Client: A phenylalanine on one of the target's helices lies against both the framework and the CDR3 loop of my nanobody. The target is UPF0102 protein BCF55_1764 from Aquificaceae, possibly just one domain of it.

Target sequence: MRRGSEYEEIAARYLENLGYLILAKNYHCGSGEIDIVALEGKELVFVEVKGGRDTEFGHPAERFNAKKLTRMLSCVFRFMEERSLDMPFRIDLLVVLEGRIEHYKNLGYY

Starting nanobody: QVQLVESGGGLVQTGDSLRLSCAASGRTSSILAMGWFRQAPGKERELVAAILWSDGSTYYADFAKGRFTISRDNAKNMLYLRMSSLKPEDTAVYYCAAIARILYLGRPSGRQYWGQGTQVTVSS

Modelled complex:
């Protein structure tokens, strides 16, 4: 049982239960990757998923450095261009824990 | 709300260097990141390089590493792409792109903007 794919499936189900439409999972764009791309209303949501031991050391958002953000934004550009999308977007973090999910919205805008 | 205008394209020979420029105007204080994409005839548009506006962190596609340099001038709201050791396969329309902060339903959100493109043609 692969923990990464299990966490991503749990995260995807969580988002679906909230009414998000899942557009892609494990989207690759050269050297970058987005775990989940979803739609909430008319806003695209690019999601990083973390779980298990990734959550043991400090606030998860504090590990979201400028280099990682730059790579994710390059994937955002590519995803939206490929699909001719011109709409608002955000980047979220989902942390999968035993018995719950923590959802951090709008990373990288502050 | 952000306008982007590319310049600096043209016809050059294999081995030449060329510098592309992109002037940003409008709500430039909202820019979070900028980048260059290119599209050759019959191919999908592809990322060349990107730069985070706040601290200048950069990212390069594999084909660009070692040959292309992205840079910015925040005071002038300019983005640059210096291309060296140009090859015929670098022939494409080069697009400037930006991601800017907006408000969506009262919350911070991102939005992308594109320039019109500038043609680069590299002859053998």
């Amino acid at each position: 049982m692969r923990r990464g794919s299990e966490y991503e499936e749990i995260a995807a189900r969580y988002l679906e239960n909230l009414g998000y439409l899942i557009l892609a999972k494990n989207y690759h764009c050269g050297s970058g990757e987005i775990d989940i791309v979803a739609l909430e209303g008319k806003e695209l949501v690019f999601v990083e998923v973390k779980g298990g031991r990734d959550t043991e050391f400090g606030h998860p958002a504090e590990r979201f450095n400028a280099k990682k953000l730059t790579r994710m934004l390059s994937c955002v550009f590519r995803f939206m261009e490929e699909r001719s999308l011109d709409m608002p977007f955000r980047i979220d973090l989902l942390v999968v824990l035993e018995g719950r999910i923590e959802h951090y919205k709008n990373l990288g805008y502050y | 709300q952000v306008q982007l205008v590319e310049s600096g394209g043209g016809l050059v020979q294999t081995g030449d260097s060329l510098r592309l420029s992109c002037a940003a105007s409008g709500r430039t204080s909202s820019i979070l990141a900028m980048g260059w994409f290119r599209q050759a005839p019959g191919k999908e548009r592809e990322l060349v390089a990107a730069i985070l506006w706040s601290d200048g962190s950069t990212y390069y596609a594999d084909f660009a590493k070692g040959r292309f340099t992205i840079s910015r001038d925040n005071a002038k709201n300019m983005l640059y792409l210096r291309m060296s050791s140009l090859k015929p396969e670098d022939t494409a329309v080069y697009y400037c792109a930006a991601i800017a902060r907006i408000l969506y339903l009262g919350r911070p959100s991102g939005r992308q903007y594109w320039g019109q493109g500038t043609q680069v043609t590299v002859s053998s």

Consultant: That is target Phe77, in a site made of helices, strands and loops. All structures and binding effects here are computed, not measured. Numbering is sequential along each chain, with no antibody scheme. Every substitution is in the binder, and each variant is built on and compared with the best design so far.

Client: Good or bad for binding: R101Y, in CDR3?

Consultant: Bad, by prediction. Binder Arg101 only grazes target Tyr109, and the tyrosine finds no lasting contact. So small a loss does not fully explain the decline.

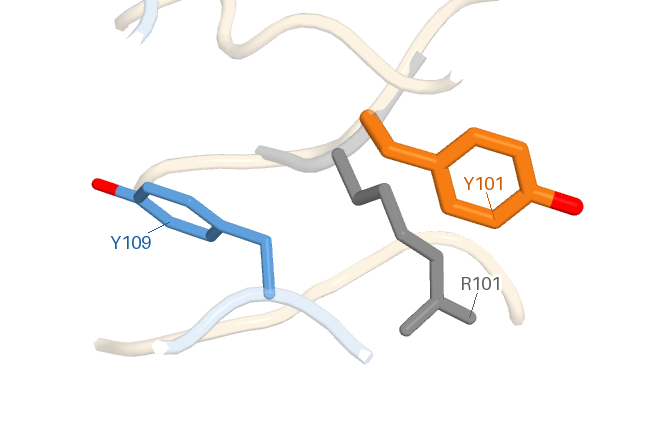
R101Y is shown beside target Tyr109, with the old side chain gray, the new one orange and target residues blue. Each close-up shows one of several predicted models, with close polar atoms joined by dashes; the text follows the consensus of the predictions, so the two can differ.

Client: Might the I99Y variant, also in CDR3, be expected to bind more poorly?

Consultant: Yes, much poorer binding is expected. Binder Ile99 nestles against target Leu73, Phe77 and Phe89, whereas the variant cannot be placed reliably on the target. That hydrophobic cluster probably lacks room for a larger ring with a polar hydroxyl.

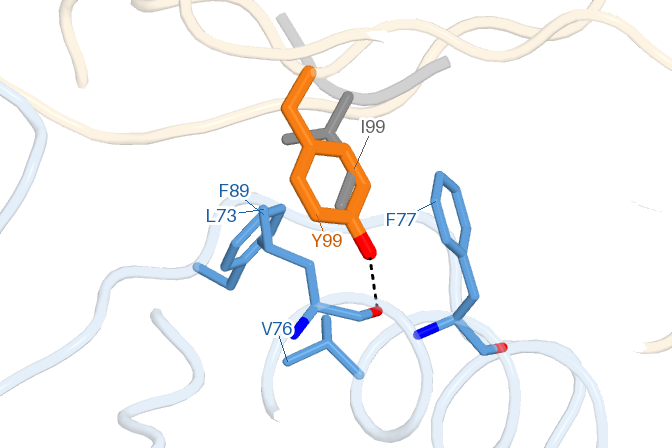
I99Y is shown with target Leu73, Val76, Phe77 and Phe89.

Client: After Y104R in CDR3, how well does this binder bind?

Consultant: Less well, the predictions say. Binder Tyr104 rests on target Lys42, Glu43 and Pro88. Arginine keeps the latter two and forms a salt bridge with Glu43, but leaves Lys42. The charge pair apparently cannot replace a flat ring.

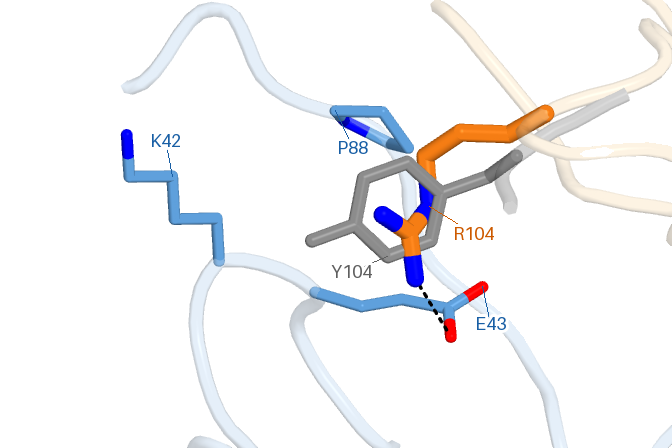
Y104R is shown with target Lys42, Glu43 and Pro88.

Client: Suppose L32I goes into CDR1. What happens to binding?

Consultant: Predicted binding stays put. Leucine and isoleucine are similar in size and greasiness, and both lean on target Tyr109. The starting design remains our reference.

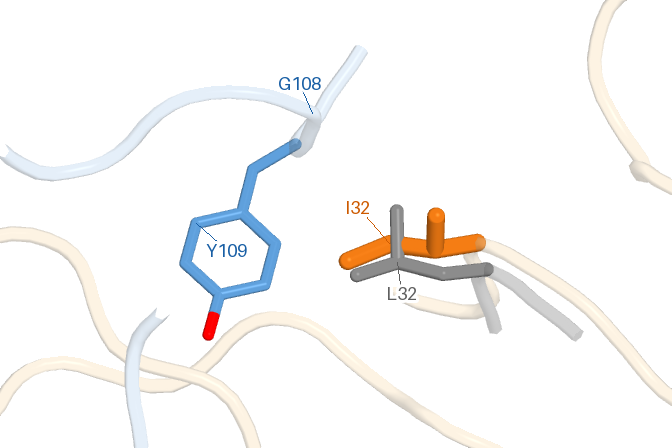
L32I is shown with target Gly108 and Tyr109.

Client: Is Y104S good or bad for binding?

Consultant: Very bad, in the predictions. No dependable bound arrangement emerges. Serine is presumably too short to cover target Lys42, Glu43 and Pro88 as tyrosine does, and it fares worse than the long arginine.

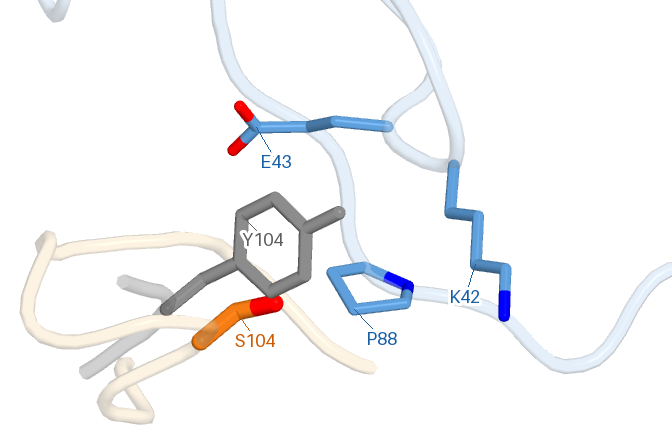
Y104S is shown with target Lys42, Glu43 and Pro88.

Client: Would you expect the CDR3 variant A98K to bind more poorly?

Consultant: No; binding should be similar. Alanine and lysine alike only brush target Phe77, so this side chain probably points away from the interface. Ala98 stays.

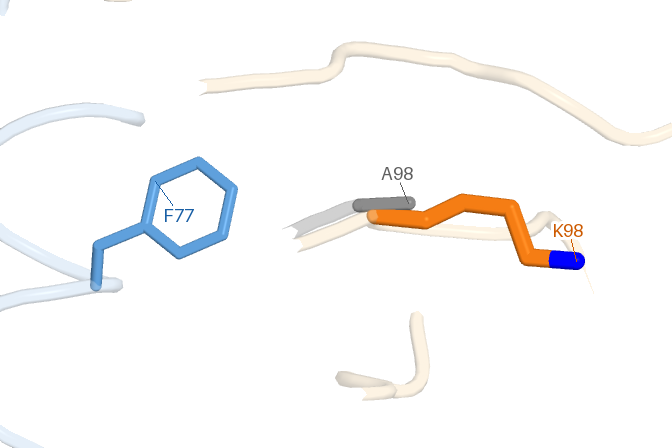
A98K is shown with target Phe77.

Client: How well does the binder bind after I102L, in CDR3?

Consultant: Less well than before, as modelled. Binder Ile102 sits against target Pro88, which leucine hardly reaches. Elsewhere, binder Ala50 gains contact with target Thr70, but framework Arg45 loses its packing and salt bridge with target Glu81. Moving the side chain's branch may shift how the whole binder sits.

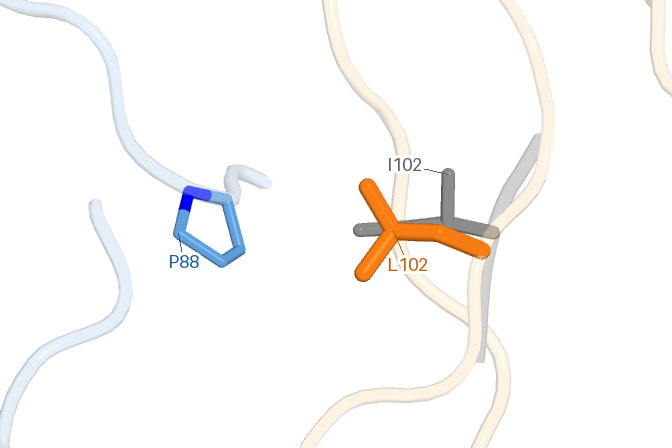
I102L is shown with target Pro88.

Client: What happens to binding with Y59N, in CDR2?

Consultant: Predicted binding increases, making this the best design so far. Binder Tyr59 hydrogen-bonds to target Ser31 and lies against Arg71 and Ser74. Asparagine keeps the Ser31 bond and Arg71 contact, adds a hydrogen bond to Ser74, and meets Thr70. A compact amide, able to donate and accept hydrogen bonds, seems to suit this polar patch.

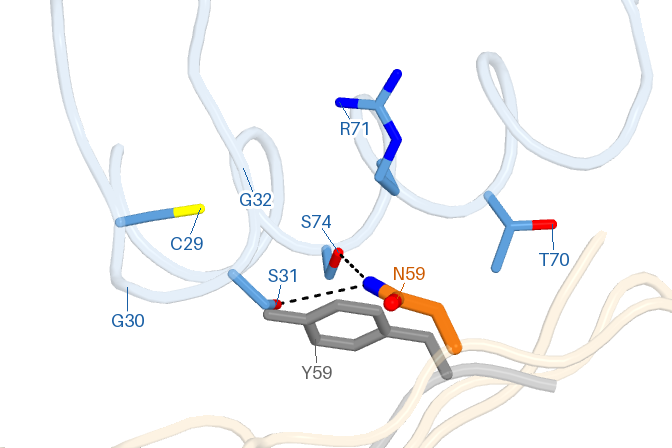
Y59N is shown with target Ser31, Thr70, Arg71 and Ser74.

Client: Good or bad for binding: L32Y?

Consultant: Good, by prediction, so it joins Y59N. Binder Leu32 touches target Tyr109, whereas tyrosine reaches Leu73 in the hydrophobic cluster. Since isoleucine makes little difference, the ring's extra reach is a plausible reason.

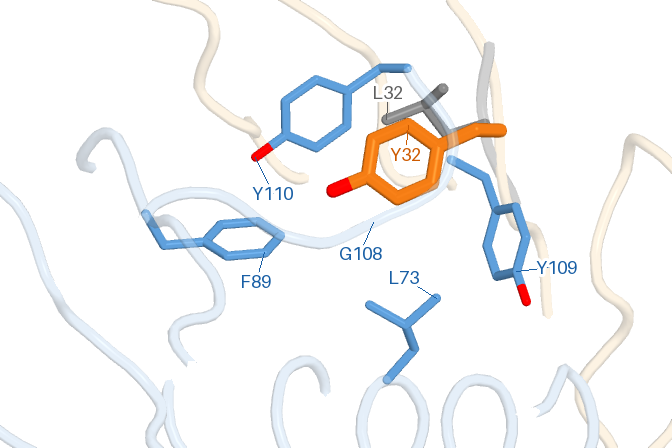
L32Y is shown with target Leu73, Phe89, Gly108 and Tyr109.

Client: Might the variant with both A50V and S57N, in CDR2, be expected to bind more poorly?

Consultant: No; it should bind better, and both are carried forward. Binder Ala50 only skims target Thr70 and Ser74, while valine fits against these and Phe77. Position 57 touches target Ala66 as either serine or asparagine. Filling a gap beside the helix could explain the gain, but neither substitution is tried alone, so neither can take the credit.

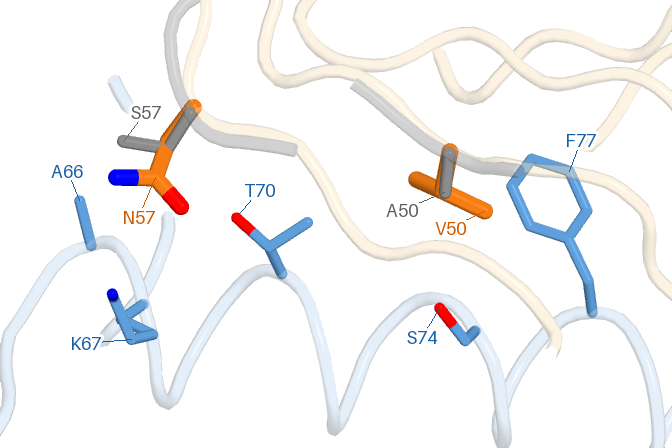
A50V and S57N are shown with target Ala66, Lys67, Thr70, Ser74 and Phe77.

Client: After L52F in CDR2, how well does it bind?

Consultant: The expectation is weaker binding. Binder Leu52 contacts target Ala66 and Leu69. Phenylalanine keeps Leu69 but trades Ala66 for Leu73. The rigid ring may crowd the helix, though the contacts alone do not settle it.

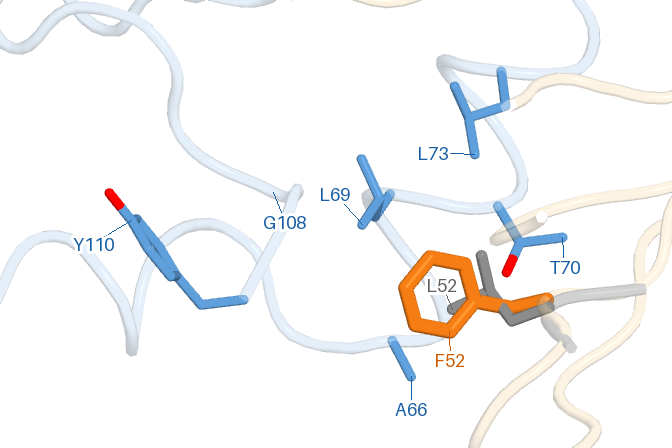
L52F is shown with target Ala66, Leu69 and Leu73.

Client: Say G110F is introduced in CDR3. What happens to binding?

Consultant: Computed binding increases, and this becomes the best design so far. Binder Gly110 makes a backbone-to-backbone hydrogen bond with target Phe89. Phenylalanine preserves it and adds a ring against Phe89 and Tyr109, probably covering aromatic surface that glycine cannot.

Other contacts shift too. Binder Thr58 and Ile102 gain backbone hydrogen bonds to target Lys67 and Tyr109 respectively, and binder Pro108 meets target Asn106. Binder Arg107 loses its salt bridge with target Glu43 but escapes the like charge of Arg90, while binder Trp114 leaves target Glu81.

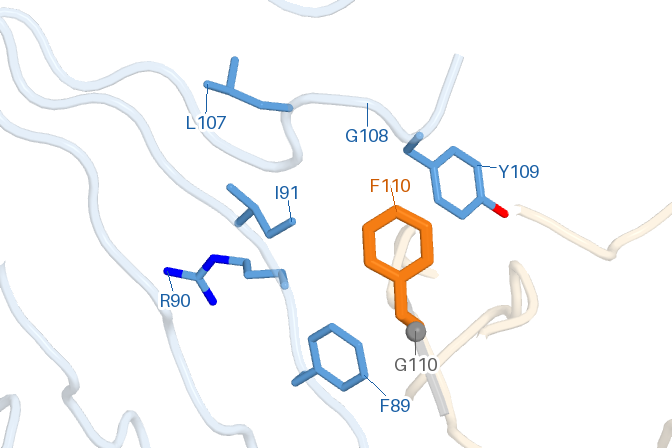
G110F is shown with target Phe89, Ile91 and Tyr109.

Client: Next door, is S109F good or bad for binding?

Consultant: Neither, as predicted, so Ser109 stays. The serine hydrogen-bonds to target Glu43 and the backbone of Phe89. Phenylalanine instead presses against Glu43, Pro88 and Phe89. Among other shifts, binder Arg107 regains its salt bridge with Glu43, while binder Tyr104 loses touch with that residue. Gains and losses appear to cancel.

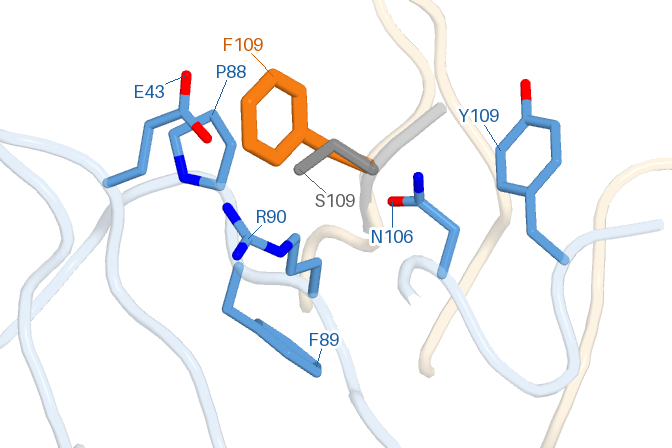
S109F is shown with target Glu43, Pro88 and Phe89.

Client: Should the variant combining T58G in CDR2 with P108V in CDR3 bind more poorly?

Consultant: Yes, poorer binding is expected. Binder Thr58 has a backbone hydrogen bond to target Lys67, while glycine holds no stable contact. Binder Pro108 lies against target Asn106, Tyr109 and Tyr110; valine keeps Tyr109 and forms a backbone hydrogen bond to Asn106, but loses Tyr110. Binder Ile102 also loses its bond to Tyr109. Both substitutions could loosen their loops, and their effects cannot be separated.

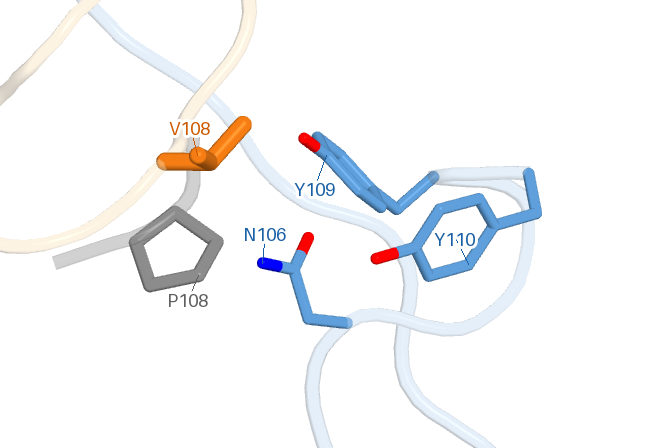
P108V is shown with target Asn106, Tyr109 and Tyr110.

Client: How well does it bind after Y104F?

Consultant: About as well as before, by prediction, so Tyr104 remains. The tyrosine now rests on target Glu43 and Pro88; phenylalanine covers both, plus Lys42. Taken with arginine and serine, this suggests that the ring matters and the hydroxyl is dispensable.

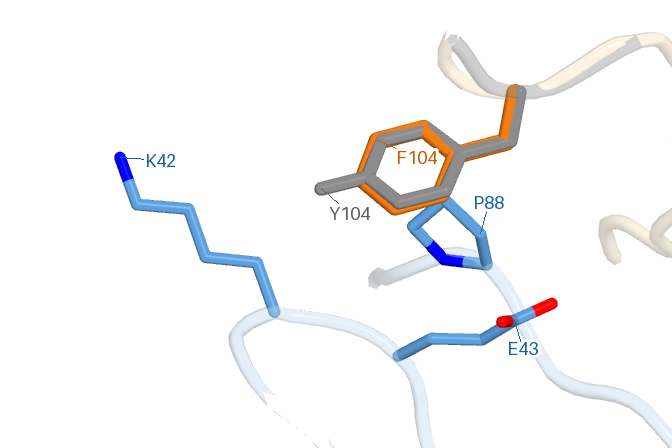
Y104F is shown with target Lys42, Glu43 and Pro88.

Client: And if R111L goes into CDR3, what happens to binding?

Consultant: Modelled binding holds steady, and Arg111 is retained. The arginine forms a salt bridge with target Asp86, hydrogen-bonds to its backbone and touches Met87. Leucine gives up those polar links and lies against Met87 and Pro88, while binder Thr58 loses its bond to target Lys67. Nonpolar contact may compensate for the charge pair.

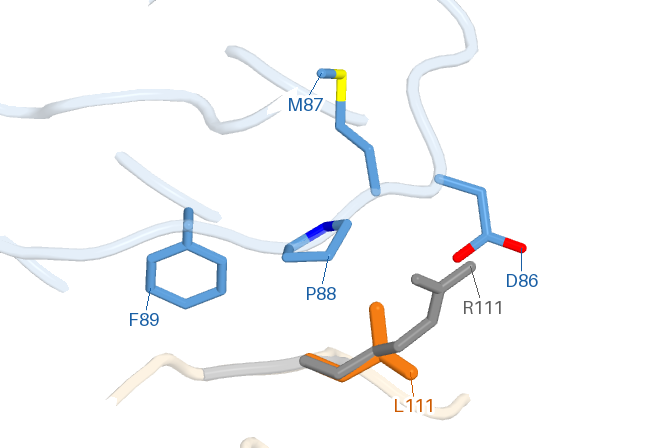
R111L is shown with target Asp86, Met87 and Pro88.

Client: Good or bad for binding: P108K together with R111Y?

Consultant: Very bad, the predictions say. The variant has no trustworthy placement, so its contacts are unknown. It removes both the proline that meets target Asn106, Tyr109 and Tyr110 and the arginine paired with Asp86. Leucine's result suggests that losing the salt bridge is not explanation enough, but either new side chain, or both, could be responsible.

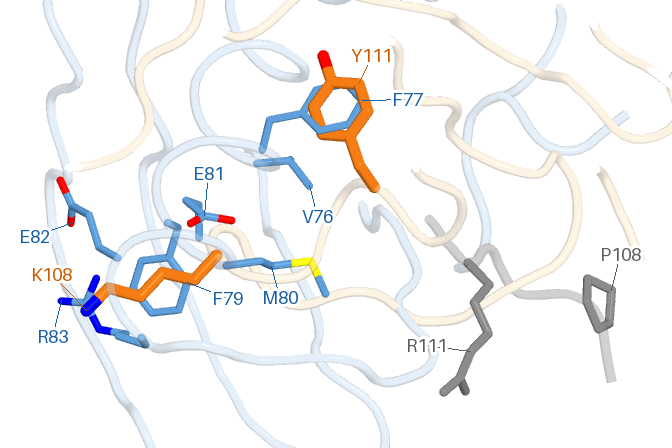
The P108K and R111Y variant is laid onto the earlier design's pose, with target Phe77, Met80, Glu81 and Arg83 among the residues drawn.

Client: Might the N57Q variant be expected to bind more poorly?

Consultant: No; binding should be similar, and Asn57 stays. In the best design so far, it touches target Lys67 and hydrogen-bonds to Thr70. The longer glutamine spreads over Ala66, Lys67 and Thr70 without that bond, and binder Thr58 loses its bond to Lys67. It looks like an even trade.

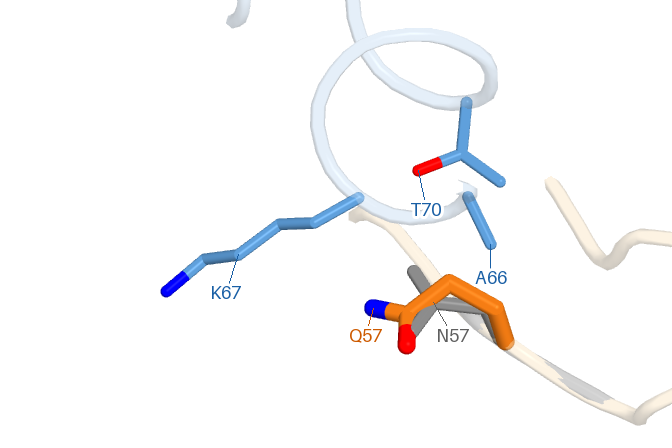
N57Q is shown with target Ala66, Lys67 and Thr70.

Client: After D55R in CDR2, how well does the binder bind?

Consultant: Much as before, by prediction, so Asp55 is kept. Aspartate scarcely meets target Ala66, whereas arginine rests on it. Binder Leu52 gains contact with target Thr70, and binder Thr58 loses its bond to Lys67. Neither charge has a target partner, which may be why the reversal matters little.

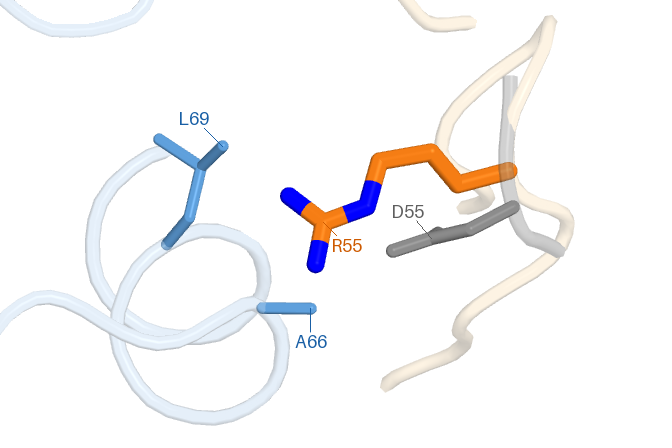
D55R is shown with target Ala66 and Leu69.

Client: Which design is best overall?

Consultant: The one carrying L32Y, A50V, S57N, Y59N and G110F. It is predicted to bind far better than the start, and its interface is modelled with confidence.

Final nanobody: QVQLVESGGGLVQTGDSLRLSCAASGRTSSIYAMGWFRQAPGKERELVAVILWSDGNTNYADFAKGRFTISRDNAKNMLYLRMSSLKPEDTAVYYCAAIARILYLGRPSFRQYWGQGTQVTVSS

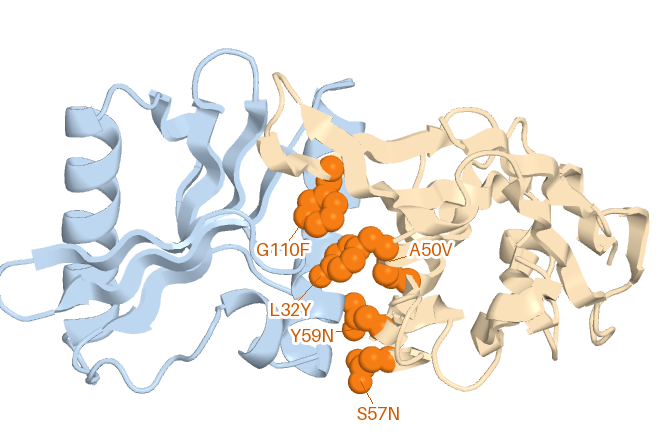
The whole final complex is shown with the target pale blue, the binder pale orange and the side chains that differ from the start as orange spheres.

Client: So what does this target want from a binder?

Consultant: The predictions favor closely fitted hydrophobic cover for target Leu73, Phe77 and Phe89. Binder Ile99 touches all of them, with Tyr32 reaching Leu73 and Val50, Phe37 and Trp114 meeting Phe77. They also favor a ring at binder position 110, against target Phe89 and Tyr109, with the backbone hydrogen bond intact.

Around target Pro88, they favor isoleucine at binder position 102 and tyrosine or phenylalanine at 104. Along the helix, they favor leucine at 52 against target Leu69, and a small amide at 59 for target Ser31 and Ser74. Binder Arg101 and Pro108, both against target Tyr109, are worth keeping, though the proline is only ever changed alongside another residue.

Binder positions 55, 57, 98, 109 and 111 tolerate the alternatives tried. The predictions argue against tyrosine at 99 or 101, phenylalanine at 52, leucine at 102, serine or arginine at 104, and the pairs T58G with P108V and P108K with R111Y. On the whole, they favor a matching shape over extra bulk or an added salt bridge.